Designing an antibody Fv against L-rhamnose mutarotase

Target, an L-rhamnose mutarotase from Streptomycetaceae: MRVALHTKVRADRVAEYEAAHREVPEELTAAIRAAGVTEWTIWRSGTDLFHLLDVADYPAMIAELEKLPVNTAWQARMAGLLDVAHDYSADGADASLPVVWEL

Starting Fv: VH: EVQLVESGAEVKKPGSSVKVSCKASGGRSSKGAISWVRQAPGQGLEWMGRINRISGTTRYAQKFQGRVTITADESTSTAYMELSSLRSEDTAVYYCARGLLPLLFHILPYWGQGTTVTVSS VL: QSALTQPASVSGSLGQSVTISCTGTSSDVGRFGFISWYQQHPGKAPNLMIYDTNRASGVSNRFSGSKSGNTASLTISGLQAEDEADYYCSSLASNTKIVFGGGTKLTVL

A model of the two together, with the target as the first chain:
């Protein structure tokens, strides 16, 4: 199944965000693949980040990753780089995007 | 803006159970993990447990293991905390709180208003 | 039961600075490398102020977080009467359970 996500990076942390993703820990990428993710791409436009995941079972992926200290450490690092002042839940754009159309 | 609205105050007898609800609203994504935190009068914050509403998984503080059950109803965006075998020491304000992101559940930017539970004879 | 240690109280005068410490009492508590901070006024829900070294939405730049080893610090500069509150640190333990410190009452003189 495909999952689309929208996050924002802090305007003063774009370079740091990109640098961090050039050196994602091998333990984390192995865990992500073991959780059933076959593809994960992040695109950036200004401060907007768009993710596309190809994953067997997204709820199961969340259940597996939430248990892992390496994922928790990575998410804490990302929280320091992401613009969390704009929680988009009120605007409908956050960690999960609805599908509008598929070919 | 995420809003968490809890059920009303409760007065309970020792040995009974209480079930507090927490309705999440605001935008299309209310699916951050929900934690329950209590505060006895004049005391500090005490984490009781959480549910991840995407995976359905739960974690409980050891102190409450066996007495607390946390559930969620995805159709109503509501989480529940049920505490059984109530004692006078369970008199407290019970808060729900939402994690920042589904996998970053220990940072709690959103809190309910609190539910006062009084356990007395 | 708290693995996070805070002073029971701190005080400071209007316009001055105070620092509240939070120390992990176990390597398991501090291994993720950050602590978050909550402010609570009487009768109100806690309010997230700092996560790691970042300010939460709407929090004044008078509040800053720092860390060294297993100790995090919340510094409040330019103290105002409204800063008088209870302050809690929080961390994630290695078993993925959440831990709060015992809390610190800040008195503004």
């Amino acid at each position: 199944m495909r999952v689309a996500l929208h996050t924002k990076v802090r305007a003063d942390r774009v370079a740091e965000y990109e640098a961090a993703h050039r050196e994602v820990p091998e333990e984390l990428t192995a865990a992500i693949r073991a959780a059933g993710v076959t593809e994960w791409t992040i695109w950036r436009s200004g401060t907007d980040l768009f993710h596309l995941l190809d994953v067997a079972d997204y709820p199961a992926m969340i259940a597996e990753l939430e248990k892992l200290p390496v994922n928790t450490a990575w998410q804490a690092r990302m929280a320091g780089l992401l613009d969390v002042a704009h929680d988009y839940s009120a605007d409908g754009a956050d960690a999960s995007l609805p599908v509008v159309w598929e070919l | 803006e995420v809003q968490l609205v809890e059920s009303g105050a409760e007065v309970k007898k020792p040995g009974s159970s209480v079930k507090v609800s927490c309705k999440a609203s605001g935008g299309r994504s209310s699916k951050g993990a929900i934690s329950w935190v209590r505060q006895a009068p004049g005391q500090g914050l005490e984490w009781m447990g959480r549910i991840n509403r995407i995976s359905g998984t739960t974690r409980y503080a050891q102190k409450f293991q066996g007495r607390v059950t946390i559930t969620a109803d995805e159709s109503t965006s509501t989480a529940y905390m049920e505490l059984s075998s109530l004692r006078s020491e369970d008199t407290a304000v019970y808060y729900c709180a939402r994690g920042l992101l589904p996998l970053l559940f220990h940072i709690l930017p959103y809190w309910g208003q609190g539910t006062t539970v009084t356990v007395s004879s | 039961q708290s693995a996070l240690t805070q002073p029971a109280s701190v005080s400071g005068s209007l316009g001055q600075s105070v620092t509240i410490s939070c120390t992990g009492t176990s390597s398991d508590v501090g291994r993720f490398g950050f602590i978050s901070w909550y402010q609570q006024h009487p009768g109100k829900a806690p309010n997230l102020m700092i996560y790691d070294t970042n300010r939460a939405s709407g929090v004044s730049n008078r509040f800053s977080g720092s860390k060294s080893g297993n100790t995090a610090s919340l510094t409040i500069s330019g103290l105002q009467a409204e800063d008088e509150a209870d302050y809690y640190c929080s961390s994630l333990a290695s078993n993925t359970k959440i831990v709060f410190g015992g809390g610190t009452k800040l008195t503004v003189l």

The site comprised a largely helical stretch from Y58 to G80 and nearby loops, including the one bearing V84. At the start, CDR-H2 lay against Y58, I62, A63 and E66, CDR-H3 reached from I62 to V84, and the light chain touched residues from K67 to A85. Binder residues carry H: (heavy) or L: (light), target residues have no prefix, and numbering is sequential along each chain. None of these binders was made or assayed; structures and outcomes alike were computed. Each step altered the parent sequence, meaning the best design up to that point.

1. H:L104F/H:F105R was expected to weaken the complex. H:F104 touched Q75, A76 and A79 just as the leucine had, while H:R105 stayed against E66 and added a hydrogen bond to its backbone. Elsewhere, CDR-H3 gained contacts with Y88 and D94, and L:S57 left A85. These contacts did not explain the decline. The starting design remained the parent sequence.

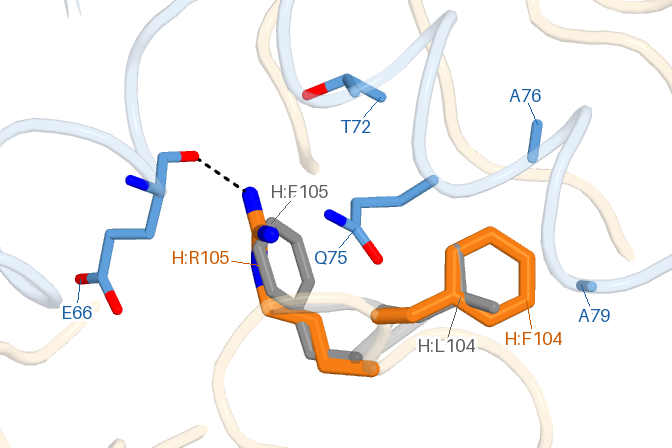
H:L104F/H:F105R near E66, Q75, A76 and A79, with old side chains gray, new ones orange and target residues blue. Dashes in these pictures mark polar contacts in a single prediction; the description keeps to bonds found in a majority of the models.

2. The interaction made by the H:I54V/L:N95A variant gained predicted strength over the parent sequence. The smaller H:V54 still rested on Y58 and I62. L:N95 had made no lasting contact, whereas L:A95 lay against P69 and T72 and hydrogen-bonded to T72 through its own backbone. H:R50 also formed a salt bridge with E66. A small side chain may have let CDR-L3 approach the helix, although neither substitution was tried alone. Both were carried forward.

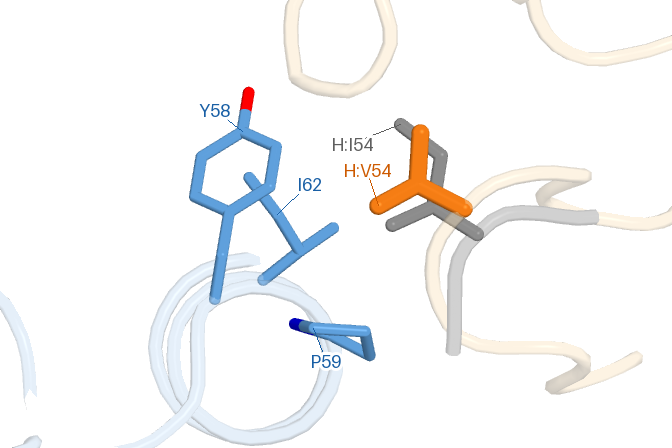
H:I54V beside Y58, P59 and I62.

3. For L:F34A/L:N54S, predicted affinity was compromised. The L:F34 ring had covered A76 and A79, but alanine only grazed A76. L:S54 kept the asparagine's hydrogen bond to the G80 backbone and lost those to R10 and R13. Either shortened side chain may have lacked the necessary reach, and the pair was dropped.

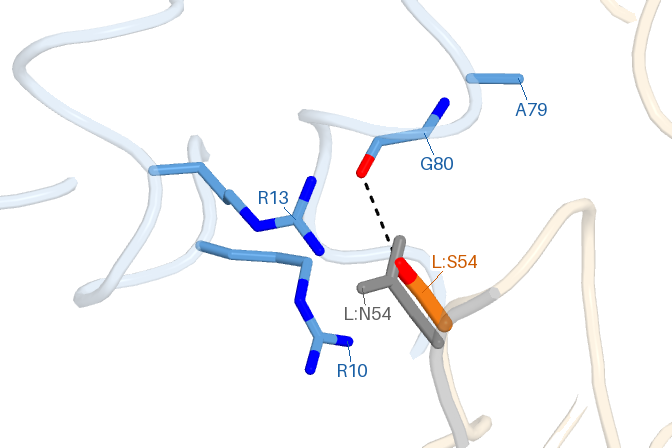
L:N54S with R10, R13 and G80.

4. Our model suggested that H:G27Y/H:R28W/H:L103S greatly hindered recognition of the target. H:L103 had nestled among I62, L65, E66 and Q75; serine reached only Q75, with which it made a hydrogen bond. H:Y27 gained A90, and H:W28 gave up the arginine's contact with D91. Lost nonpolar packing at H:103 was a plausible cause, though the bulky CDR-H1 residues could have contributed. The parent sequence stood.

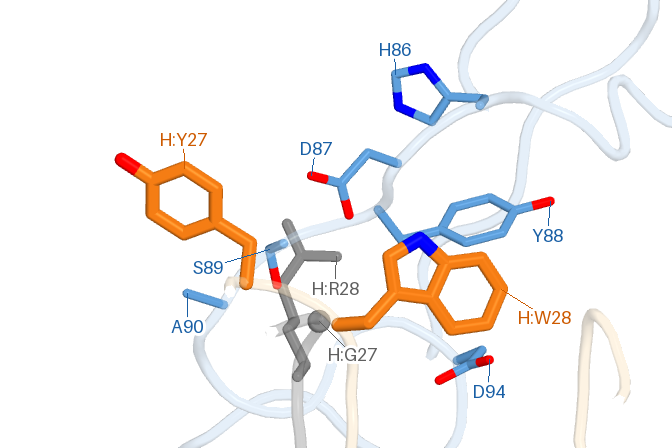
H:G27Y/H:R28W near S89, A90 and D94, with the old binder superimposed on the new pose.

5. Modelled binding under H:R50K/L:Y51F was impaired. Lysine preserved the salt bridge to E66. L:F51 still sat on A79 and V84 but, lacking the hydroxyl, lost the hydrogen bonds to R10 and the backbone of L82 and V84. This suggested a polar role for the framework tyrosine, without excluding a cost from the lysine. Neither substitution was kept.

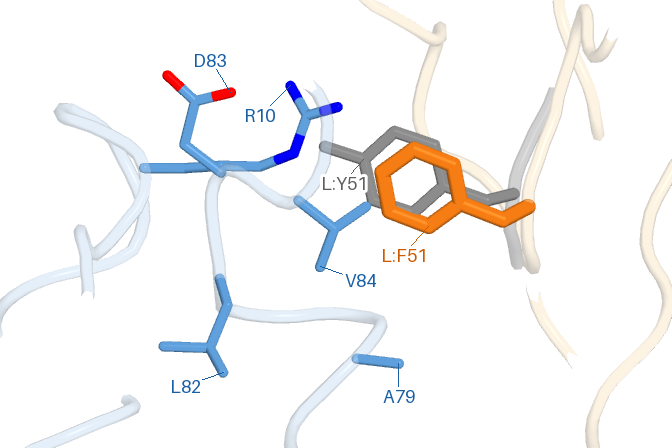
L:Y51F among R10, A79, L82 and V84.

6. For the H:L103H/H:P109R variant, the computed strength of binding shrank sharply. Histidine, like serine before it, hydrogen-bonded to Q75 but let go of I62, L65 and E66. H:109 stayed at the margin near V84, though removing a proline could have altered the loop. Both polar replacements of H:L103 thus pointed to a need for hydrophobic bulk there. The variant was discarded.

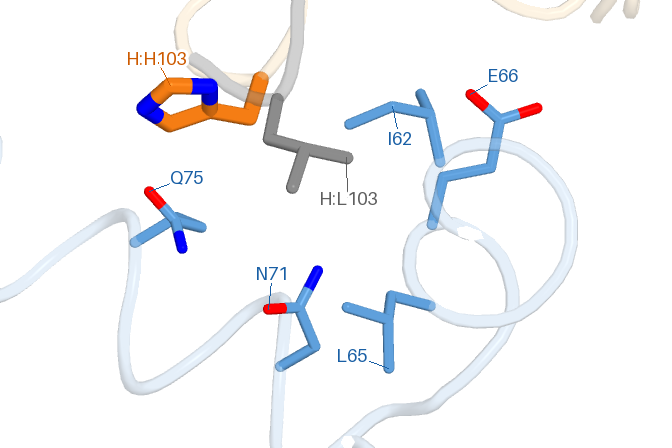
H:L103H among I62, L65, E66 and Q75.

7. H:R28Y/H:I107L/L:T96E was expected to leave the complex about as strong as before. H:Y28 left D91 and merely brushed the residues after it, while H:L107 retained V84 but not A79. L:E96 remained against K67 yet came close to the like-charged E66, so attraction and repulsion may have offset each other. The parent sequence was retained.

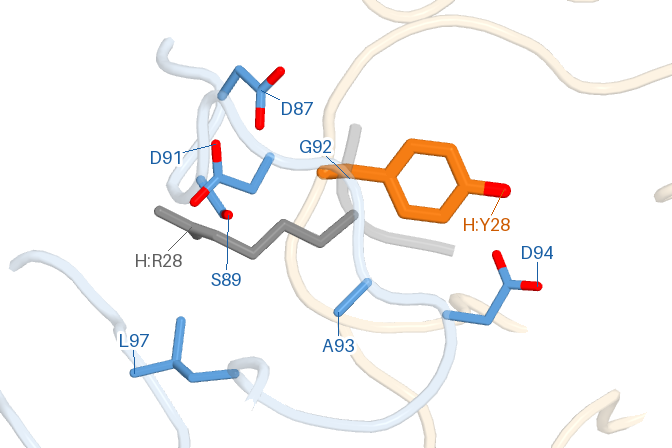
H:R28Y beside D91, G92, A93 and D94.

8. The interaction made by the H:R28H/H:R59S/L:F32R variant roughly kept the predicted strength of the parent sequence. H:H28 lost D91, and H:S59 lost what had been only glancing contact with E66 and K67. L:R32 abandoned the ring's contacts with T72 and A73, and L:A95 lost its hydrogen bond. Why these losses cost so little was unclear. Nothing was carried forward.

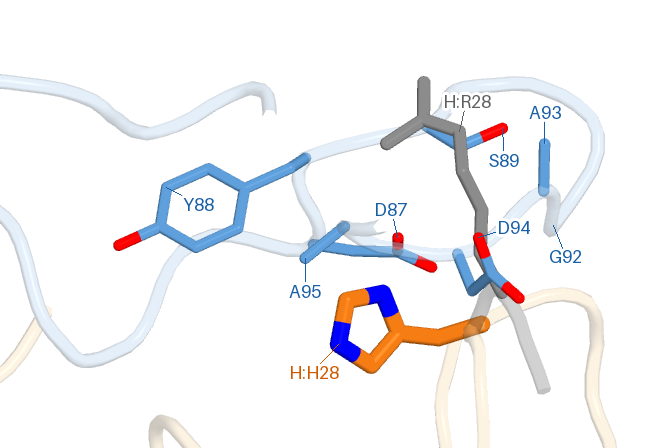
H:R28H near G92, D94 and A95.

9. With H:G27V/H:L101T/L:R31N, predicted affinity fell. H:L101 had leaned on T7, whereas threonine only skimmed Q75, Y88 and D94, and neighbouring H:P102 lost I62. Neither H:27 nor L:31 held the target firmly before or after, which made the shorter, more polar residue in CDR-H3 the likeliest cause. The parent sequence stayed.

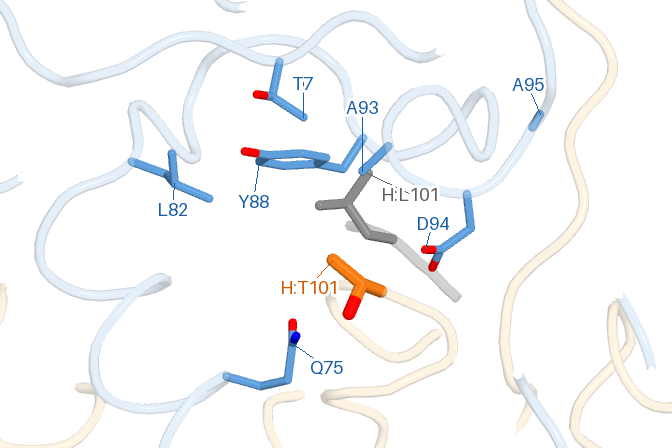
H:L101T with T7, Q75, Y88 and D94.

10. Our model suggested that H:H106F/H:I107M enhanced recognition of the target. The histidine had touched Q75, and phenylalanine spanned both Q75 and A76. H:M107 kept V84 while releasing A79. A nonpolar ring may have better suited the methyl group of A76 and the aliphatic part of Q75, but its effect was not separated from the methionine's. Both entered the parent sequence.

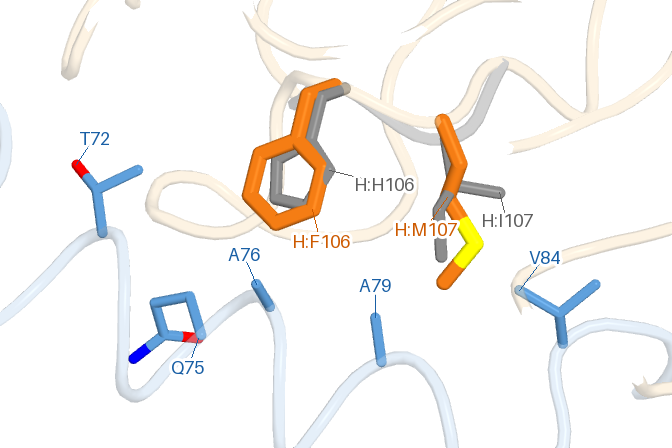
H:H106F/H:I107M beside Q75, A76, A79 and V84.

11. Predicted binding under H:T57Q/H:F106P/L:L92Q was severely impaired. H:Q57 exchanged the threonine's hydrogen bond to E66 for contact with A63. H:P106 lost the ring's hold on Q75 and A76, and L:Q92 scarcely reached T72, where the leucine had rested. Removing two large hydrophobic groups from this helix probably hurt, and proline may also have strained CDR-H3. All three were dropped.

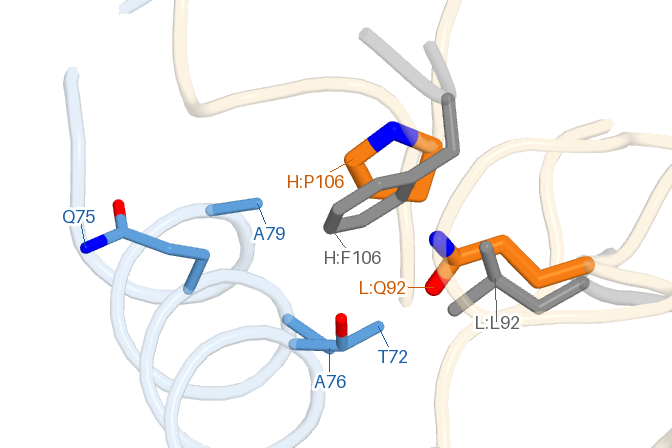
H:F106P/L:L92Q along T72, Q75, A76 and A79.

12. For the H:S29F/L:V29I variant, the computed strength of binding persisted. H:29 went from grazing S89 and A93 to grazing A95, and L:29 had no stable target contact in either form. Although L:F34 lost A76, extra hydrophobic bulk at these peripheral positions seemed to matter little. The parent sequence was unchanged.

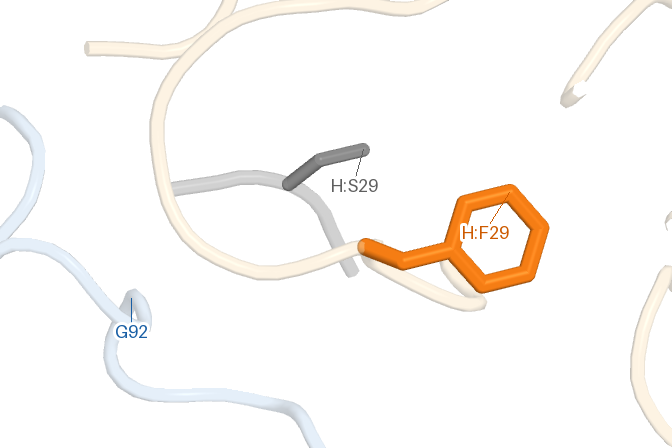
H:S29F near G92.

13. H:R59Q/L:L92S/L:T96Q was expected to weaken the complex greatly. In this parent, unlike that of step 8, H:R59 formed a salt bridge with E66. That bridge disappeared, as did the one from H:R50. L:S92 lost T72, and L:Q96 traded contact with K67 for a hydrogen bond to the E66 backbone. Lost charge pairing and lost packing could both have contributed, though the earlier tolerance of H:R59S argued against that arginine being indispensable. None was kept.

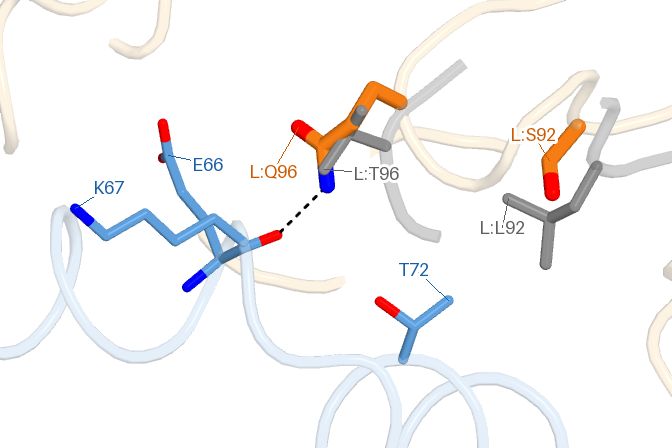
L:L92S/L:T96Q with E66, K67 and T72.

14. The interaction made by the H:T57V/H:M107L/L:F32Y variant gained modelled strength over the parent sequence. Valine gave up the hydrogen bond to E66 and settled against A63, a reasonable partner for a small nonpolar side chain. H:L107 still met V84, and L:Y32 still covered T72 and A73. Such similar contacts did not reveal the source of the gain. All three were carried forward.

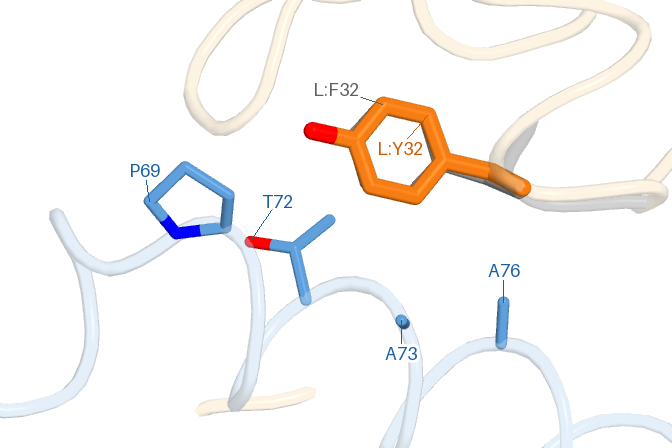
L:F32Y beside P69, T72, A73 and A76.

15. For H:F106H/L:Y32F, predicted affinity was reduced. Both substitutions restored starting residues. H:H106 kept Q75 and A76, while L:F32 kept T72 and A73 and added P69, so the contacts alone gave no explanation. The result agreed with steps 10 and 14 in favoring H:F106, L:Y32 or both, and the parent sequence stood.

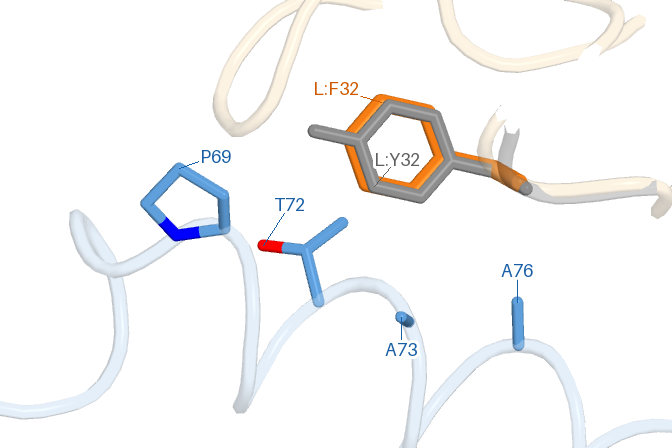
L:Y32F beside P69, T72, A73 and A76.

The best design came from step 14 and was predicted to bind far better than the start. It carried H:I54V/H:T57V/H:H106F/H:I107L/L:F32Y/L:N95A.

Final Fv: VH: EVQLVESGAEVKKPGSSVKVSCKASGGRSSKGAISWVRQAPGQGLEWMGRINRVSGVTRYAQKFQGRVTITADESTSTAYMELSSLRSEDTAVYYCARGLLPLLFFLLPYWGQGTTVTVSS VL: QSALTQPASVSGSLGQSVTISCTGTSSDVGRYGFISWYQQHPGKAPNLMIYDTNRASGVSNRFSGSKSGNTASLTISGLQAEDEADYYCSSLASATKIVFGGGTKLTVL

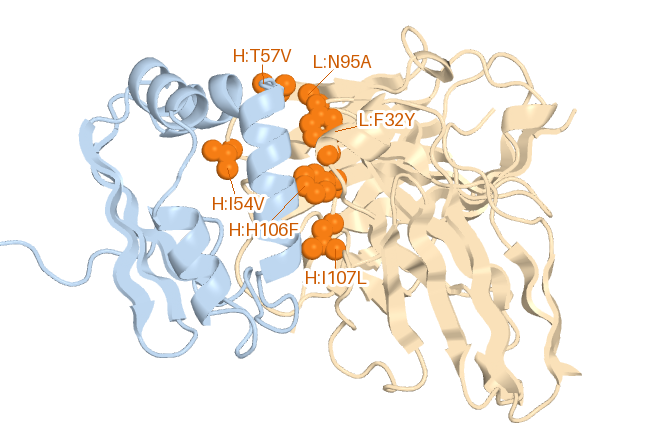
The final complex, with the target pale blue, the binder pale orange and side chains that differ from the start as orange spheres.

Because substitutions always came in groups, the preferences of single positions remained inferences. The predictions favored a hydrophobic CDR-H3: leucine at H:103 against I62 and L65, leucine at H:101 against T7, phenylalanine at H:106 over Q75 and A76, and a nonpolar chain at H:107 on V84. Along the helices they favored valines at H:54 and H:57, alanine at L:95, leucine at L:92, phenylalanine at L:34 and, less certainly, tyrosine at L:32. The favored polar contacts were a positive charge near E66, supplied by H:R50 and H:R59, and hydrogen bonds from L:Y51 and L:N54 to R10 and the target backbone.

The predictions disfavored designs with polar replacements for the leucines at H:101, H:103 or L:92, proline at H:106, or trimmed side chains at L:34, L:51 and L:54. No variant with added bulk in CDR-H1 brought a predicted gain.